# A minibinder against NADPH-dependent 7-cyano-7-deazaguanine reductase

The target was bacterial NADPH-dependent 7-cyano-7-deazaguanine reductase.

Target sequence: MDFTETPSADQLETFPNPKPGRDYSIEIICPEFTSVCPKTGQPDYGTIVFTYTPGEKCVELKSLKLYLQRFRNQGIFYEQVTNRLLDDFVEASQPVRCVVVSKWTPRGGISTNVTASYTAEQTRPG

Starting binder sequence: EKIIYFEEYPNVFAKIFEEDGWLYLQIFVKNKNGEWELVFNMSTRDDEEFLKFFAKKYVKQYQ

The two are predicted to dock like this:
Amino acid sequence: MDFTETPSADQLETFPNPKPGRDYSIEIICPEFTSVCPKTGQPDYGTIVFTYTPGEKCVELKSLKLYLQRFRNQGIFYEQVTNRLLDDFVEASQPVRCVVVSKWTPRGGISTNVTASYTAEQTRPG
Amino acid sequence: EKIIYFEEYPNVFAKIFEEDGWLYLQIFVKNKNGEWELVFNMSTRDDEEFLKFFAKKYVKQYQ
């Protein structure tokens, strides 16, 4: 089904972590993110960085790319989209920890970076 | 350091290198301006075969 209108966590595909319990870090850098400014209706441009330590599952990058593209027509504030990206990524992959950073082009002389983070409550040392 | 190019994917390359006891896999893609951008960075204390698994899994996904 084409989900171009509404992004959701179930659009993110995963595959088994080849070394569960190992403490390693994956950083996915998505430089072409775009959404719509709710106030002006103009595109906002940013870079989204997902940094996570996988639990049982790793995220498929093509599904992530398509999921992110669904935001291009979404009217959503920087703070809201960053937290939504974190929540969906965590729901889909259930990582040991995950940080989402969004870095936005300036508006009105103000530059915004947003950081949202998640840590699972019971982490097994690797 | 190893730089890996892919004949089927001319707009992607990967690097595998070691620094300060960590092994890294980095994947670069060519953007619309013809410039190489870092899009994936992974670090591990494991071995190069672990990184090659991710390289093979992910490189084609940037097409």

All structures and binding outcomes here were computed, and none was tested by experiment.

## The binder's fourth strand and helix

Adding F40L+F53W to the binder was predicted to make binding far weaker. In the starting design, the binder's Phe40, on its fourth strand, lay against target Ile26, while Phe53, on its helix, covered target Phe15 and Pro18. The mutant shrank one hydrophobic side chain and enlarged the other. It could not be placed reliably on the target, so neither edit could be singled out.

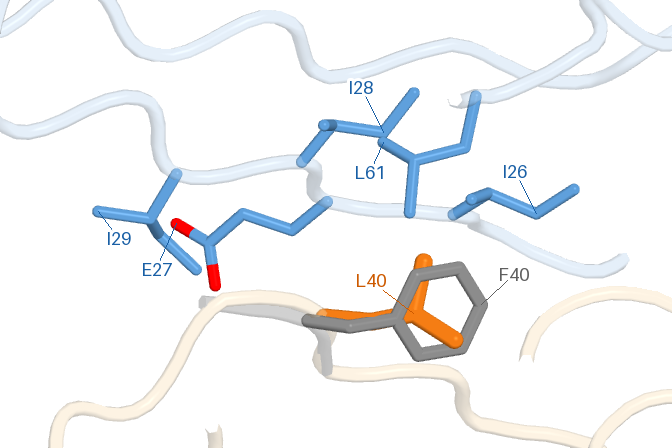
F40L beside target Ile26, Ile28 and Leu61, with the old side chain gray, the new one orange and target residues blue. In every panel, a dashed line is a polar contact in that particular model; the text goes by what most predictions agree on, which may be fewer bonds.

The K57Y mutant was expected to bind more weakly. Lys57, on the binder's helix, had rested on target Phe15 and formed a salt bridge with target Glu60. Tyrosine kept the first contact but had no charge for the second, and binder Phe53 also lost touch with Phe15.

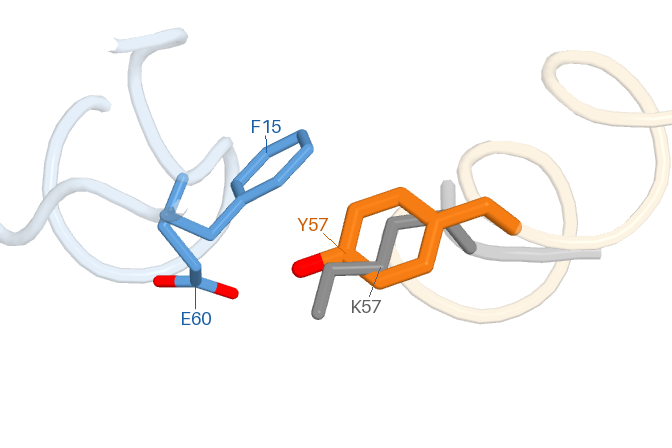
K57Y with target Phe15 and Glu60.

Modelling placed M42I below the parent sequence, still the starting design. Both side chains at this strand position met target Tyr24 and Ile26. Elsewhere, binder Phe40 gained contact with target Ile28, and binder Asp46 stopped leaning on target Lys19. These small shifts did not clearly explain the decline.

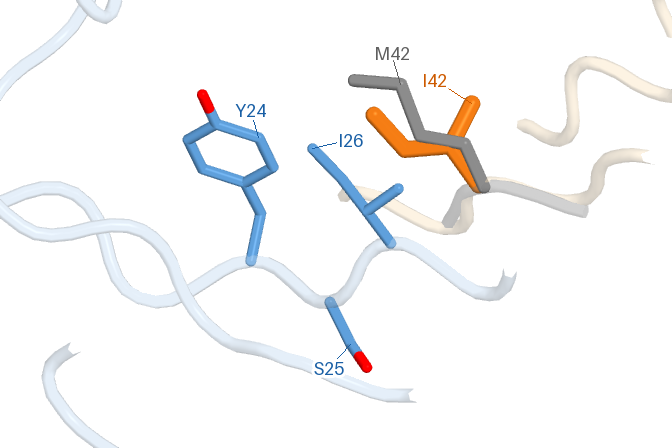
M42I with target Tyr24, Ser25 and Ile26.

## The helix near target Leu61

Following Y58T+Y62K, the complex showed severely impaired binding in the model. The binder's Tyr58 had lain against target Phe15 and Leu61 and hydrogen-bonded to the backbone of target Val59, while its Tyr62 also touched Leu61. No dependable complex emerged, plausibly because a short threonine and a charged lysine could not cover this hydrophobic patch as the rings had.

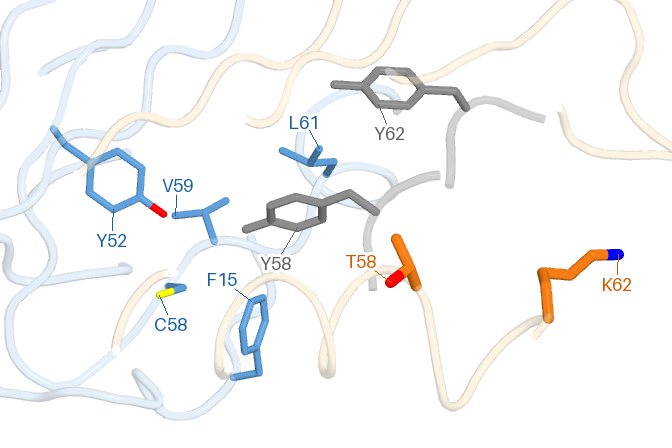
Y58T+Y62K laid onto the earlier design's pose, with target Phe15, Val59 and Leu61.

Under Y58R, predicted affinity fell steeply. The binding arrangement was again uncertain, this time with binder Tyr62 intact. Arginine is long and can donate hydrogen bonds, but its charge probably suited the surface of target Phe15 and Leu61 poorly. Both mutants were set aside.

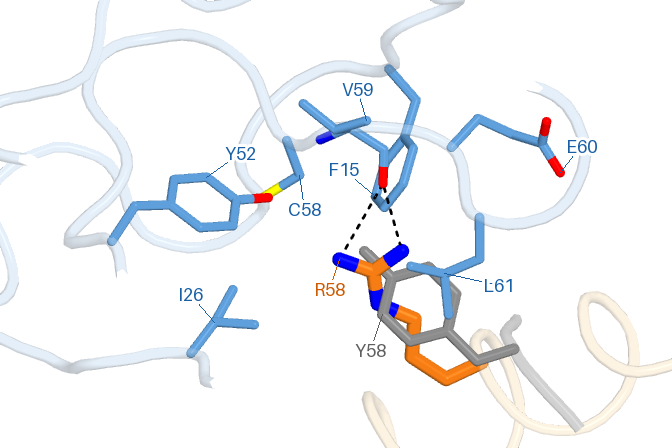
Y58R with target Phe15, Val59, Glu60 and Leu61.

## The strand pairing and the patch around target Pro18

Adding F40L+N41R+F50L was predicted to tighten binding. On the binder's strand, Leu40 only grazed target Ile26 and its surroundings. Arg41 kept asparagine's backbone hydrogen bond to target Glu27 and turned the side-chain hydrogen bond into a salt bridge. On the helix, Leu50 met target Pro18, Lys19 and Tyr24, as phenylalanine had.

The charged contacts also shifted. Binder Asp47 formed salt bridges with target Lys19 and Arg22, binder Asp46 let go of Lys19, and binder Glu37 no longer sat near the like-charged target Glu32. The new ion pairs offered a plausible explanation, though no edit was isolated. This mutant became the parent sequence.

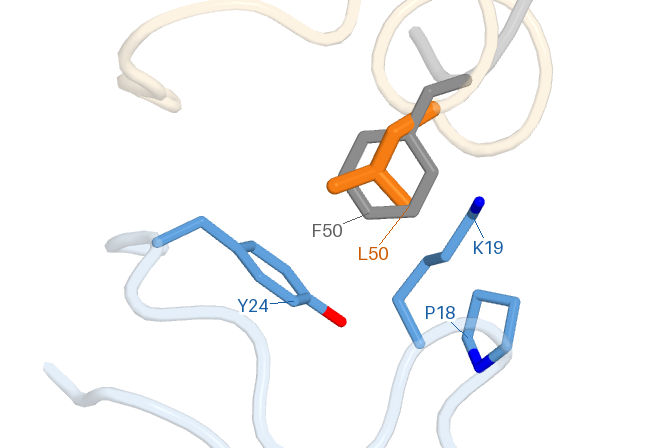
F50L with target Pro18, Lys19 and Tyr24.

The F53W mutant was expected to bind more strongly. Binder Phe53 had by now been touching only target Pro18, and the larger tryptophan ring reached target Phe15 as well. That coverage apparently outweighed a lost hydrogen bond from binder Gln61 to the backbone of target Lys62, and the edit was kept. F40L and F53W had fared badly together in the starting design, so their effect seemed to depend on the accompanying N41R or F50L.

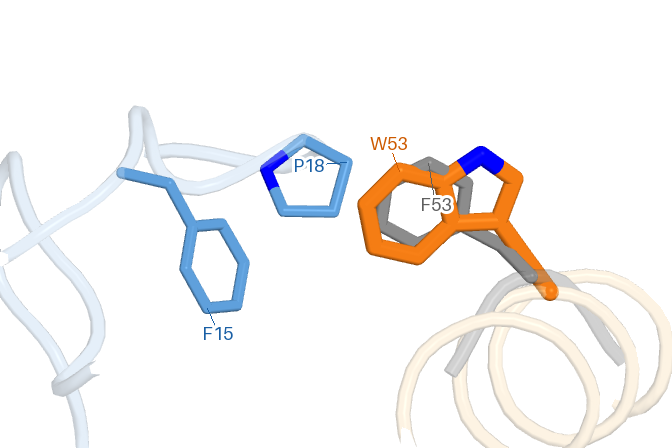
F53W with target Phe15 and Pro18.

Modelling put L40K+M42L far below the parent sequence. Binder Leu40 had brushed a largely hydrophobic surface including target Ile26, Ile28 and Leu61, and binder Met42 had rested on target Tyr24 and Ile26. The mutant had no trustworthy placement. Burying lysine's charge was the likelier problem, but the leucine edit was not tested separately.

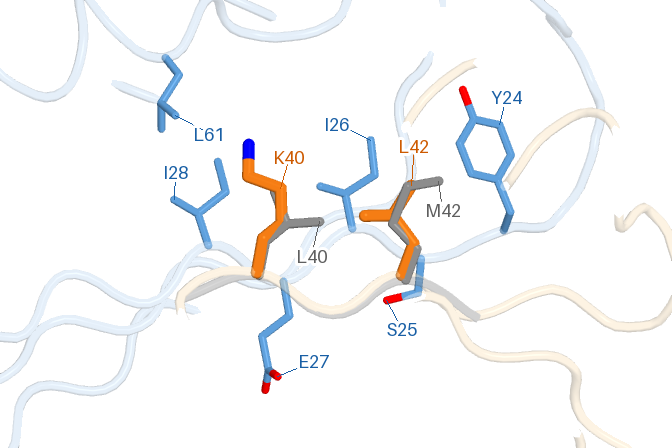
L40K+M42L with target Tyr24, Ile26, Ile28 and Leu61.

Following S43K+F54H, the modelled complex showed improved binding. Binder Lys43 kept serine's backbone hydrogen bond to target Ser25. On the helix, Phe54 had touched target Phe15, Pro18, Tyr24, Ile26 and Cys58. His54 retained only Pro18 and Tyr24, but its polar ring added a hydrogen bond to Tyr24. Binder Leu40 also settled onto target Ile26, while binder Glu37 eased off target Pro31. A well-placed polar contact may have repaid the lost hydrophobic surface, though the two edits could not be separated. Both entered the parent sequence.

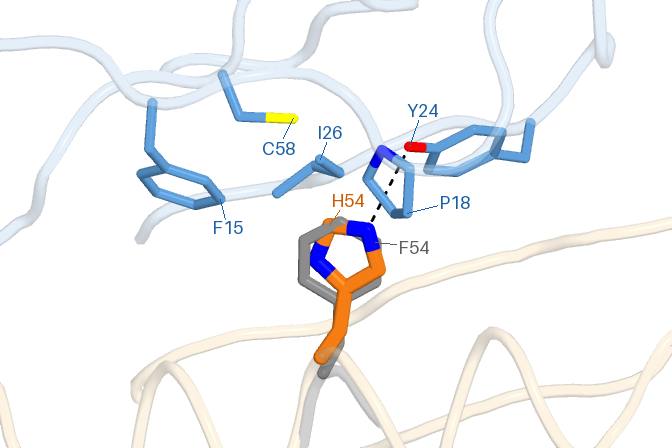
F54H with target Phe15, Pro18, Tyr24, Ile26 and Cys58.

## Along the strand and across the helix

Under M42V+Q61H, predicted affinity held about steady. Binder Val42 met target Tyr24 and Ile26, as methionine had. Near the end of the helix, Gln61 had touched target Glu60 and Leu61 and hydrogen-bonded to the latter's backbone, whereas His61 merely skimmed target Lys62. Binder Leu50 gained contact with target Pro18, and binder Leu40 lost target Ile26. Either the lost contacts mattered little or the changes offset each other. The parent sequence stayed.

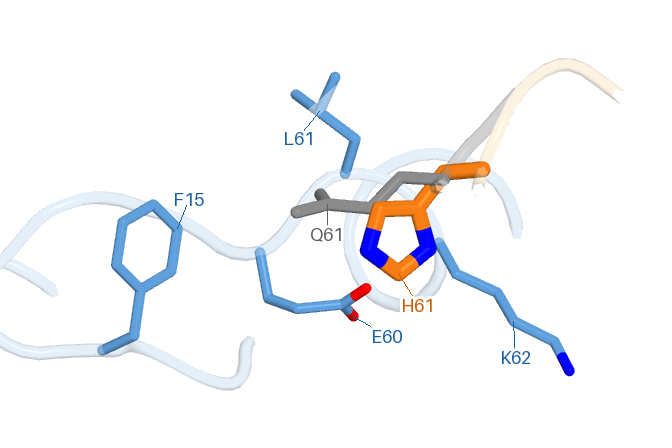
Q61H with target Glu60, Leu61 and Lys62.

Adding K57Y to this parent sequence was predicted to weaken binding. Both lysine and tyrosine lay against target Phe15, and this time there was no salt bridge to lose. That bridge therefore could not account for both declines, and the contacts left this one unexplained.

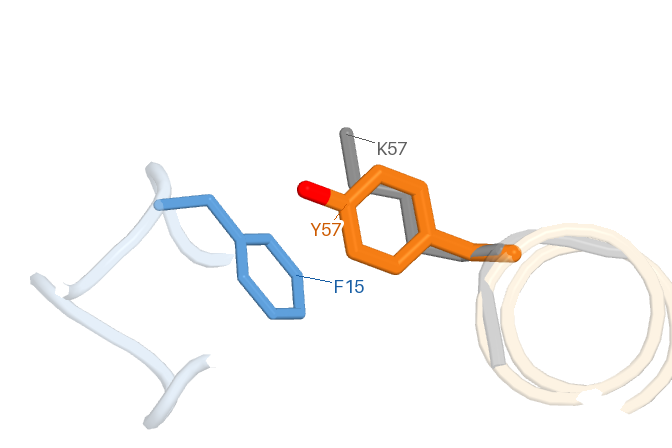
K57Y with target Phe15.

The E37Q mutant was expected to bind about as well as the parent sequence. Both side chains, at the edge of the binder's strand, made only glancing contact with target Pro31, so the charge probably had little to do there. Binder Asp47 lost its close packing with target Arg22 at no evident cost. The edit was not kept.

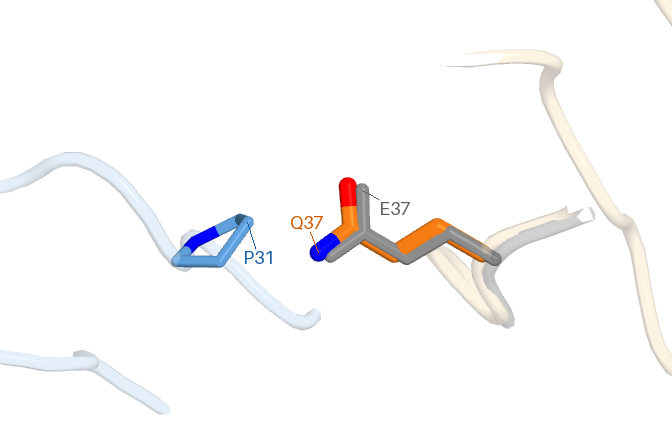
E37Q with target Pro31.

Modelling placed T44V roughly level with the parent sequence. The binder's Thr44, on the same strand, had hardly reached target Arg22, Asp23 and Tyr24. Valine, similar in shape but nonpolar, fitted against Tyr24, and binder Leu50 picked up target Pro18. However, Arg22 lost its salt bridge with binder Asp46 and its packing with binder Asp47. Gains and losses may have cancelled, and threonine stayed.

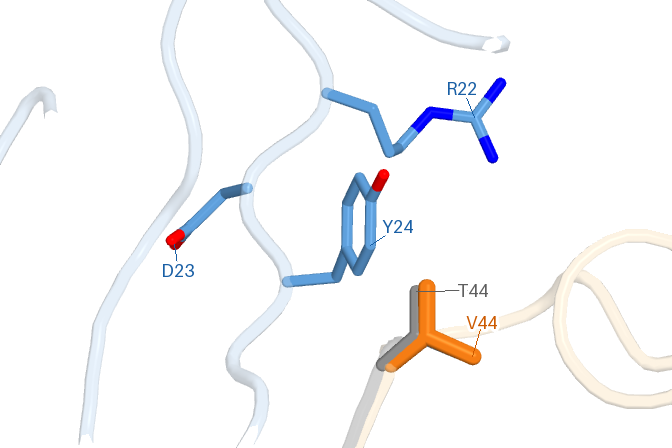
T44V with target Arg22, Asp23 and Tyr24.

Following F13Y+E19K+K57Y, the computed complex showed impaired binding. Positions 13 and 19, on the binder's second strand, had no lasting target contact before or after. Binder Tyr57 again lay on target Phe15, and binder Leu50 gained target Pro18. The result resembled K57Y alone, suggesting that the other edits did little.

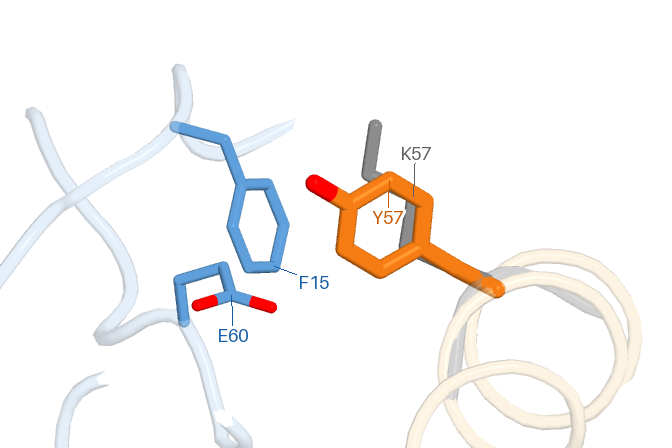
K57Y with target Phe15 and Glu60.

Under V39I+K57Y, predicted affinity dropped sharply. Binder Ile39 kept valine's backbone hydrogen bond with target Ile29, and binder Tyr57 still touched target Phe15. Because the fall exceeded that for K57Y alone, isoleucine seemed to add a cost in this combination, although the contacts did not show why.

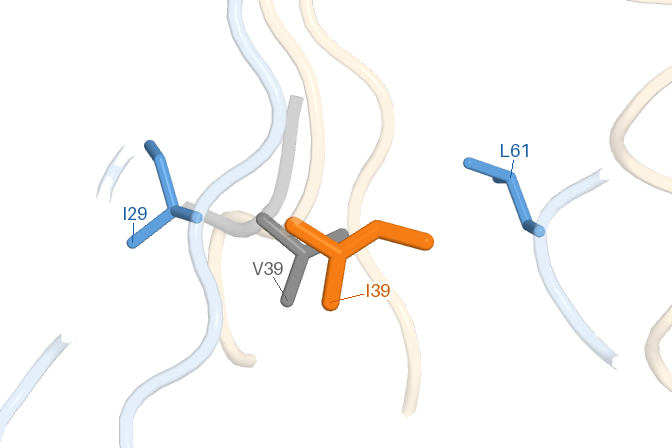
V39I with target Ile29 and Leu61.

Adding Y58F was predicted to make binding weaker. Without its hydroxyl, the binder's ring kept target Leu61 but lost target Phe15, and binder Tyr62 also came away from Leu61. New contacts from binder Leu40 to target Ile28 and binder Leu50 to target Pro18 did not compensate. Tyr58 showed no hydrogen bond to the target in this parent sequence, so the hydroxyl may instead have helped position the ring.

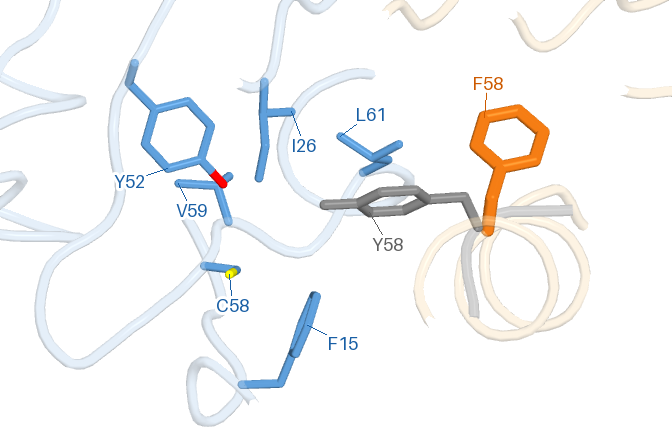
Y58F with target Phe15, Val59 and Leu61.

## The whole interface

The best design carried F40L+N41R+S43K+F50L+F53W+F54H. It was predicted to bind far better than the starting design, with a confidently modelled interface.

Final binder sequence: EKIIYFEEYPNVFAKIFEEDGWLYLQIFVKNKNGEWELVLRMKTRDDEELLKWHAKKYVKQYQ

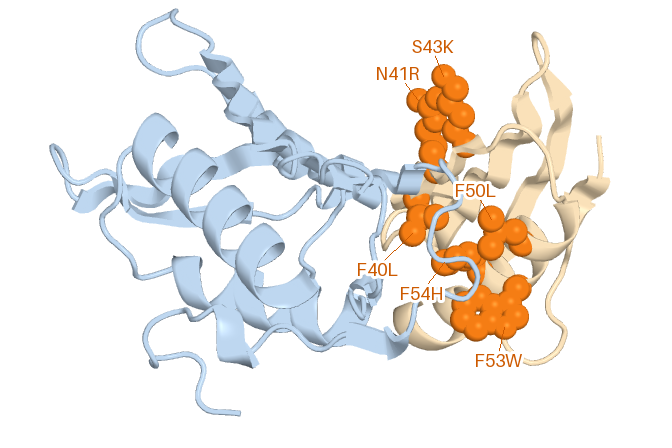
The final complex, with the target pale blue, the binder pale orange and side chains that differ from the start as orange spheres.

The predictions favored a binder strand whose backbone at positions 39, 41 and 43 paired with target Ile29, Glu27 and Ser25. Its side chains matched the surface opposite: hydrophobic Leu40 and Met42 over target Ile26 and its neighbors, and positive Arg41 beside target Glu27. In the following loop, acidic Asp46 and Asp47 faced the basic patch of target Lys19 and Arg22.

On the binder's helix, the models favored a large aromatic Trp53 across target Phe15 and Pro18, lysine over tyrosine at 57, and Tyr58 against target Phe15 and Leu61, where Tyr62 also rested. Leu50 and the hydrogen-bonding His54 met target Tyr24, though each arrived alongside other edits. Binder positions 37 and 44 tolerated conservative changes.

The predictions argued against replacing binder Tyr58, even with phenylalanine, and against tyrosine at 57 or isoleucine at 42. Lysine at 40 and isoleucine at 39 also looked unfavorable, though each was seen only in combination.